User: What is the target, and where does the binder sit?

Expert: The target is a PRD domain-containing protein from Lactobacillus, possibly just one domain of it. The site is mostly helical, with hydrophobic side chains bordered by charged ones.

User: Here is the target sequence: MIGLLTETKEKIEVLKKAEKADDKGIRFIQEIDKDFKNSNPYKVEMLLIHLLMVFERAKNNETVDTMPEELWQQITHKKSFSKANKYWKSIQDRVPYKINESEKQYVIMHLVNVISEGND

And here is the starting 74-residue minibinder: SKEIKELKKELKKDVKDLKNLLKDIRNEAKKIVSGSPEAYVALNLGFKLAIIAIMVIVKRAREIKKAEEEEKKQ

Predicted starting complex, target first:
Amino acid sequence: MIGLLTETKEKIEVLKKAEKADDKGIRFIQEIDKDFKNSNPYKVEMLLIHLLMVFERAKNNETVDTMPEELWQQITHKKSFSKANKYWKSIQDRVPYKINESEKQYVIMHLVNVISEGND
Amino acid sequence: SKEIKELKKELKKDVKDLKNLLKDIRNEAKKIVSGSPEAYVALNLGFKLAIIAIMVIVKRAREIKKAEEEEKKQ
């Protein structure tokens, strides 16, 4: 897991030992990590680990509850939302599993947090 | 046996992983006072990881017990 923080690698290993992450998902998040080297590393870790859990749910045909509309509206009004949404559109074809709208909204929430420049 | 010794060594590593995850949970819990949505999300993720780490520990302990029982049959 080249370029990842030691703490992030340890969490990924827990998932691998439990058979809750596969090579496709891990390769994807390693590529995503490269785009955020100047971002807050703990926010990046939350994004990456969340993505692995999204992929596991998708493999098992599991879903998440719909994001509350009030929370989604708060996210869409963040200054970094446009960049987060554009970034998602740039990577969505490389995502190794098909994800539904609710999962996409939570991923975009994490992207907003990672991309944030401190005033949202 | 060599197999059992390696399984016990891996169990020690699995327990250390859980301890580290619990430290992360404790650190995120200290941030909850702020009411930040980020802290709640991080805490929820930490708990999910800790549950998974416990599952790994249980699975390893079962493997050790099974290996010990197989040695007794020989």

How should I read the results?

Expert: All structures and binding effects here are inferred by computation, not observed. Each design is compared with the parent, the best design so far.

User: What does Leu21Ala/Glu38Arg do to the binder?

Expert: It is computed to be strongly unfavorable, and no reliable pose emerges. In the parent, Leu21 on helix 1 rests against target Lys11, while Glu38 on helix 2 grazes target Lys43 and Met46. Alanine may remove useful packing, or arginine may repel the lysine.

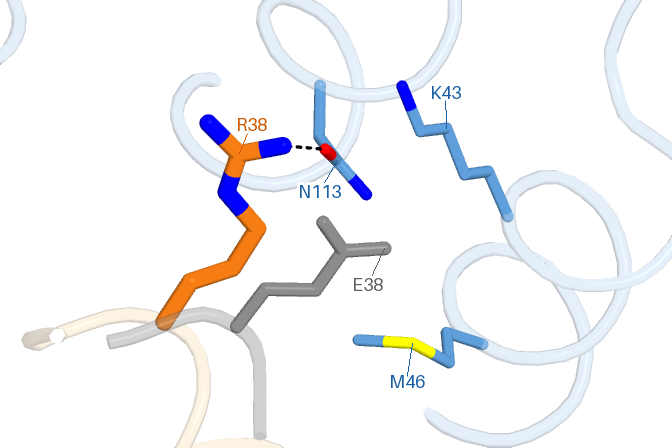
Glu38Arg near target Lys43, Met46 and Asn113, with the old side chain gray, the new one orange and target residues blue. Throughout, dashed lines are the polar contacts of just the one model drawn; a bond that most other predictions lack is treated as absent in the text.

User: What about Leu21Met/Glu38Asp?

Expert: This is predicted to be neutral, so the parent stays. Met21 packs against target Lys11 and Val14, and Asp38 only brushes target Asn113. Keeping a hydrophobic group and a negative charge seems tolerable.

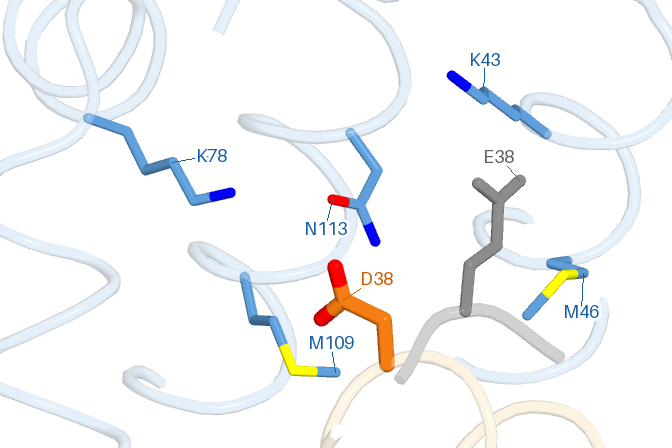
Glu38Asp with target Lys43, Met46, Lys78, Met109 and Asn113.

User: And Ile52Trp/Val56Ile?

Expert: The pair is expected to hurt badly. On helix 2, the parent's Ile52 lies against target Leu15 and Lys20, and Val56 against target Lys17 and Ala18. No dependable pose remains, perhaps because the larger side chains crowd this patch.

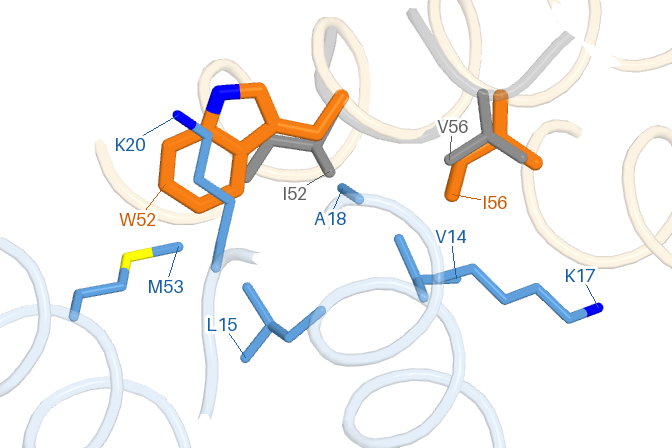
Ile52Trp/Val56Ile with target Val14, Leu15, Lys17, Ala18, Lys20 and Met53.

User: How does Leu21Gln/Ala42Glu fare?

Expert: It is predicted to destabilize the complex. Gln21 only skims target Lys11. Glu42, on helix 2, meets target Met46 as alanine does, but brings a charge against a nonpolar group. Packing shifts elsewhere too, with binder Leu49 losing target Lys11 and binder Ile52 losing target Lys20.

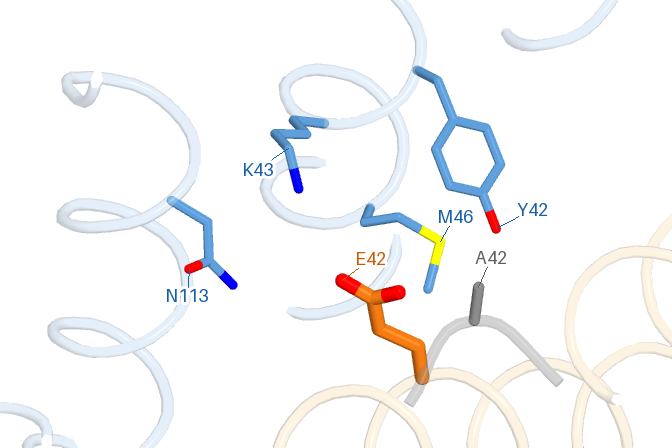
Ala42Glu with target Tyr42, Lys43, Met46 and Asn113.

User: Does Lys48Asp/Ala53Leu change anything?

Expert: It is predicted to be highly deleterious, leaving the placement uncertain. The parent's Lys48 packs against target Met53, despite the like charge of target Arg57 nearby. Aspartate could ease that repulsion but lacks lysine's long hydrocarbon stem. Leucine may also be too big where Ala53 grazes target Val14.

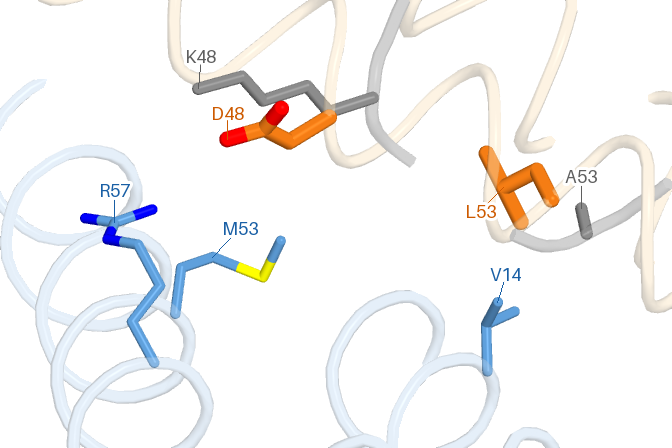
Lys48Asp/Ala53Leu with target Val14, Met53 and Arg57.

User: What happens with Leu21Ile/Met55Gly?

Expert: The result is computed to be unfavorable. Ile21 lightly touches target Lys11 and Val14, and binder Asn20 gains a hydrogen bond to target Glu10. Gly55 loses methionine's faint contact with target Lys20, and its flexibility may weaken helix 2.

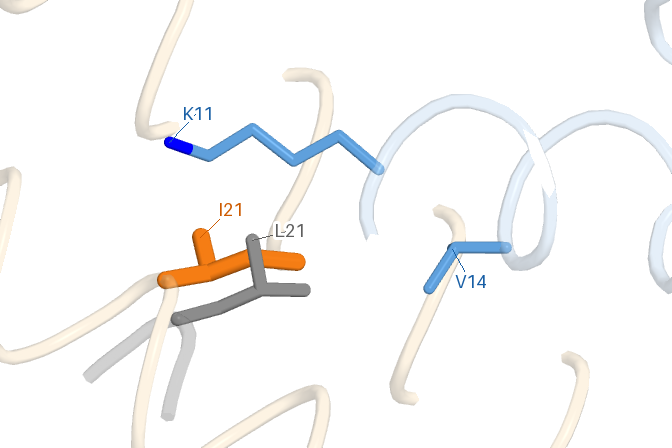
Leu21Ile with target Lys11 and Val14.

User: And Leu21Ile/Phe47Ile?

Expert: This one is predicted to be beneficial and becomes the parent. Ile21 keeps the packing against target Lys11, binder Asn20 hydrogen-bonds to target Glu10, and binder Leu45 gains target His50. Neither residue at 47 steadily touches the target, so any effect there is probably indirect. Neither change is tested alone, so the credit stays with the pair.

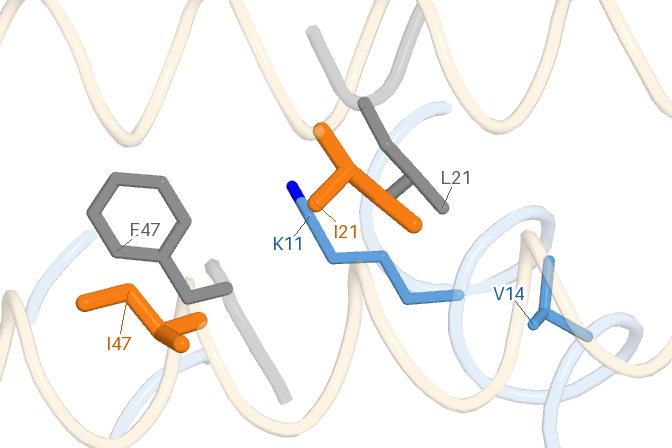
Leu21Ile/Phe47Ile with target Lys11 and Val14.

User: What is the outcome of Asp24Asn/Glu38Ser?

Expert: It is expected to hurt. In this parent, Asp24 on helix 1 forms a salt bridge with target Lys11, and Glu38 with target Lys78. Asn24 merely brushes target Glu7 and Lys11, and Ser38 has no lasting contact. These losses seem to outweigh both relief from repulsion by target Glu45 and a bridge gained between binder Lys59 and target Glu19.

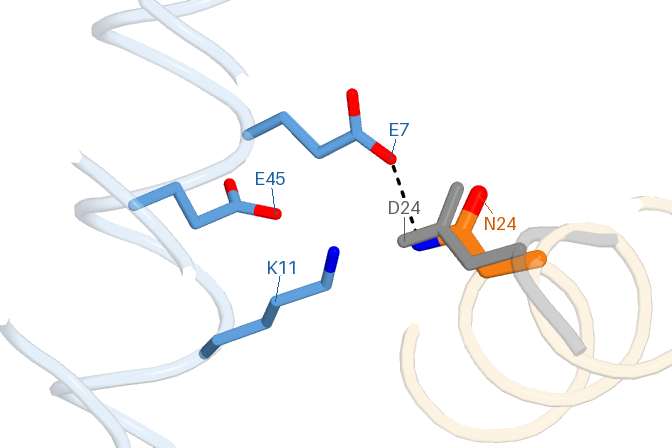
Asp24Asn with target Glu7, Lys11 and Glu45.

User: How about Leu45Tyr/Leu49Ile?

Expert: It is predicted to destabilize the complex severely, with no trustworthy pose. The parent's Leu45 nestles among target Met46, Ile49, His50 and Met53, and its Leu49 among target Lys11, Leu15, Ile49 and Met53. This hydrophobic center may not accommodate a large ring or a differently branched chain.

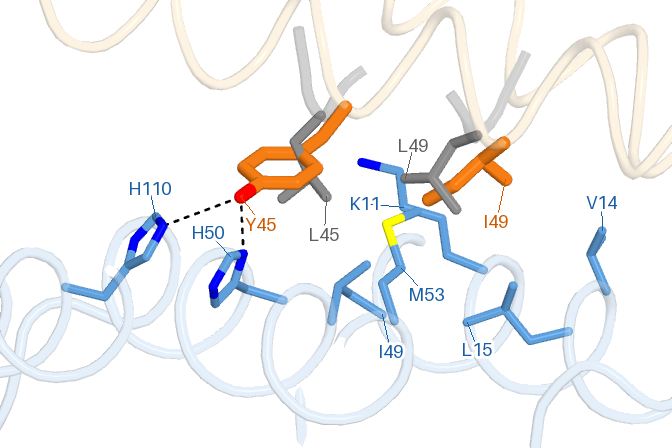
Leu45Tyr/Leu49Ile with target Lys11, Val14, Leu15, Ile49, His50, Met53 and His110.

User: And Val41Ala/Leu49Phe?

Expert: That is computed to be very unfavorable, and the binder cannot be placed reliably. Alanine shortens the side chain that packs against target Met109, while phenylalanine enlarges a central one. Both replacements of binder Leu49 suggest that its shape matters, though each comes with another change.

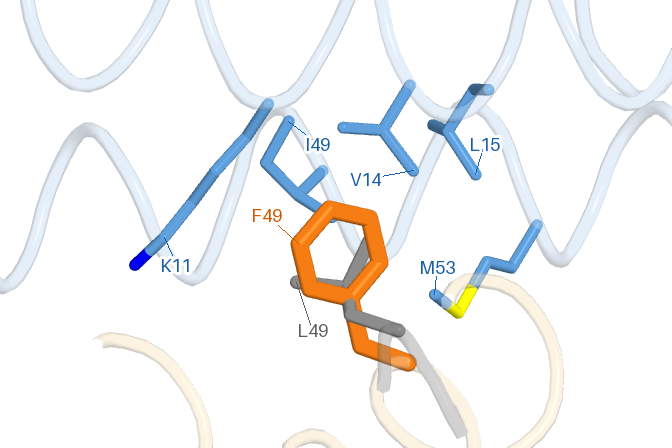
Leu49Phe with target Lys11, Val14, Leu15, Ile49 and Met53.

User: What does Ile21Lys/Glu28Asp give?

Expert: The design is expected to hurt greatly and yields no credible pose. Lysine would put a positive charge where Ile21 meets target Lys11. The parent's Glu28, on helix 1, packs against and hydrogen-bonds to target Tyr42, which aspartate may be too short to reach.

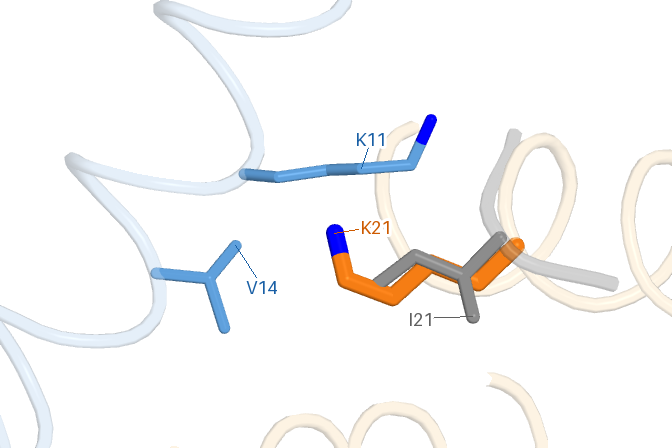
Ile21Lys, laid onto the parent's pose, with target Lys11 and Val14.

User: What about Asn44Gly/Leu45Ile?

Expert: The pair is predicted to be neutral and is not kept. Position 44 has no steady target contact either way. Ile45 retains target Met46, His50 and Met53 but loses target Ile49, so a similarly sized aliphatic group apparently serves. Binder Val41 gains target Tyr106, while binder Glu38 loses its salt bridge.

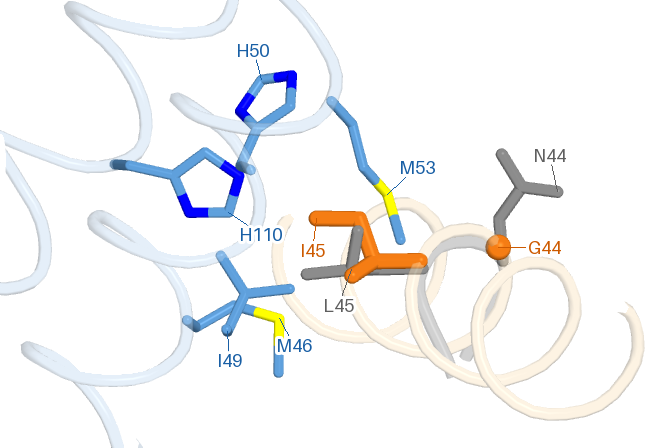
Asn44Gly/Leu45Ile with target Met46, Ile49, His50, Met53 and His110.

User: How does Asp24Phe/Ala42His compare?

Expert: It is predicted to be deleterious. Phe24 packs against target Tyr42 and Met46 but gives up the salt bridge to target Lys11. His42, like alanine, contacts only target Met46. As with Asp24Asn, losing the acid may be costly.

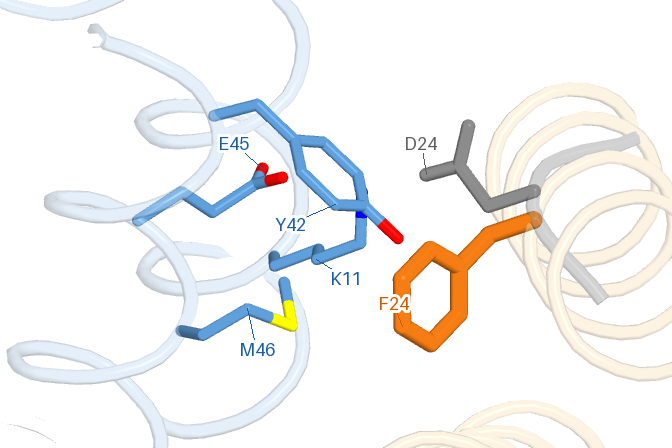
Asp24Phe with target Lys11, Tyr42, Glu45 and Met46.

User: And Lys48Tyr/Ile52Glu?

Expert: This is computed to be strongly unfavorable. Tyr48 packs against target Leu15 and Met53, and Glu52 against target Leu15, Ala18 and Lys20. However, binder Leu49 loses target Met53, and the polar links from binder Asn20 and Glu38 disappear. A charge on this largely nonpolar patch, or a ring disturbing the central packing, could be responsible.

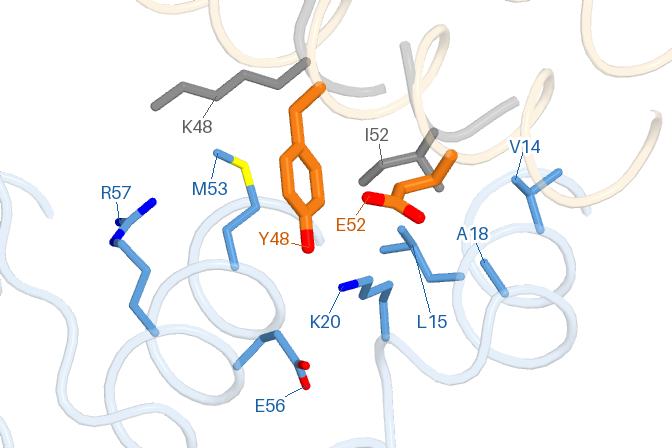
Lys48Tyr/Ile52Glu with target Val14, Leu15, Ala18, Lys20, Met53, Glu56 and Arg57.

User: What follows from Glu28Lys/Ala53Val?

Expert: A large destabilization of the complex is predicted, with no clear pose. Lysine removes the carboxylate that hydrogen-bonds to target Tyr42, and valine adds bulk beside target Val14. Each position also changes in an earlier unfavorable design, so either could be the cause.

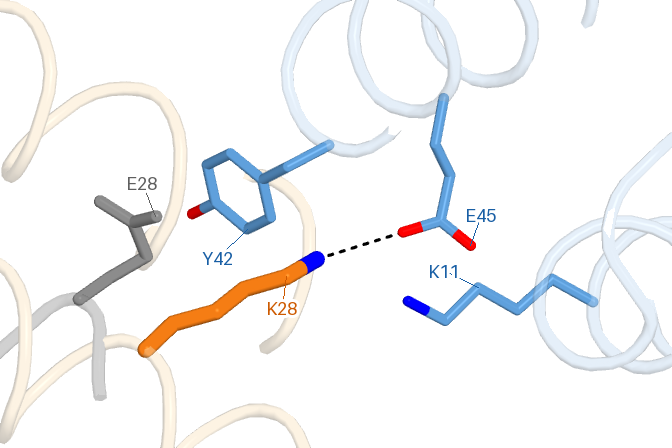
Glu28Lys with target Lys11, Tyr42 and Glu45.

User: What about Asp14Thr/Ala42Ile?

Expert: It is expected to hurt. On helix 1, Thr14 trades a salt bridge with target Lys17 for a hydrogen bond, and binder Asp17 loses its bridge to the same lysine. Ile42 reaches nothing beyond target Met46. Binder Asn20 also loses target Glu10, and binder Leu45 loses target Ile49, so the added bulk seems to buy little.

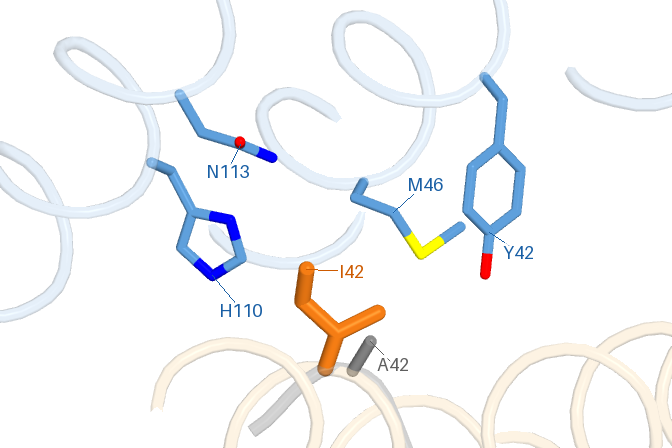
Ala42Ile with target Tyr42, Met46, His110 and Asn113.

User: And Ala42Tyr/Ile52Ala?

Expert: This is computed to be favorable and becomes the parent. The binder's new Tyr42 packs against target Tyr42, Met46 and His110 and hydrogen-bonds to target Asn113. Its long, hydroxyl-tipped ring reaches partners that glutamate, histidine and isoleucine miss. Ala52 only grazes the patch around target Leu15, while binder Met55 settles against target Lys20 and binder Val41 gains target Tyr106.

In exchange, binder Asp17 loses its salt bridge, binder Asn20 loses its hydrogen bond, and binder Lys13 comes near the like charge of target Lys17. Tyrosine plausibly drives the gain, but it is never tested alone.

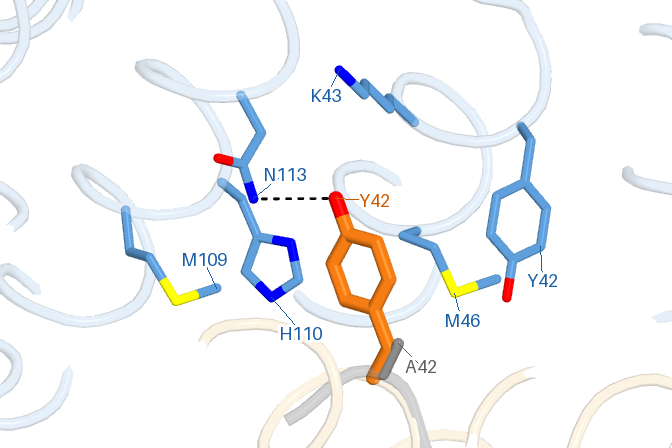
Ala42Tyr with target Tyr42, Lys43, Met46, Met109, His110 and Asn113.

User: Which design is best overall?

Expert: The one carrying Leu21Ile/Ala42Tyr/Phe47Ile/Ile52Ala is predicted to be far more favorable than the start, with a confidently modelled interface. Its sequence is: SKEIKELKKELKKDVKDLKNILKDIRNEAKKIVSGSPEAYVYLNLGIKLAIAAIMVIVKRAREIKKAEEEEKKQ

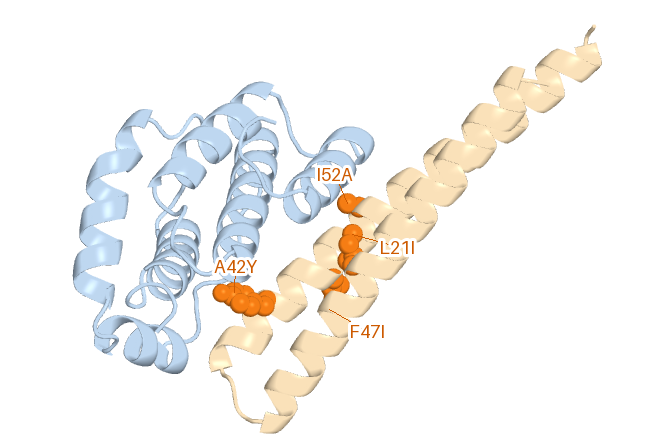
The final complex, with the target pale blue, the binder pale orange and side chains differing from the start as orange spheres.

User: So what does this target want from a binder?

Expert: The predictions favor a hydrophobic face on binder helix 2, flanked by acids on helix 1, though paired changes make each preference tentative. At the center, they favor leucine at binder 49 and leucine or isoleucine at 45, against target Leu15, Met46, Ile49, His50 and Met53. Tyrosine at binder 42 extends this face to target His110 and Asn113. Binder Val41, Lys48 and Val56 add packing, and alanine suits 52 and 53.

On binder helix 1, they favor a medium-sized hydrophobic residue at 21, with Asp14 facing target Lys17, Asp24 facing target Lys11, and Glu28 facing target Tyr42. They argue against rings at binder 45, 48 and 49, a charge or large ring at 52, extra bulk at 53, polar residues at 21, and removing those acids.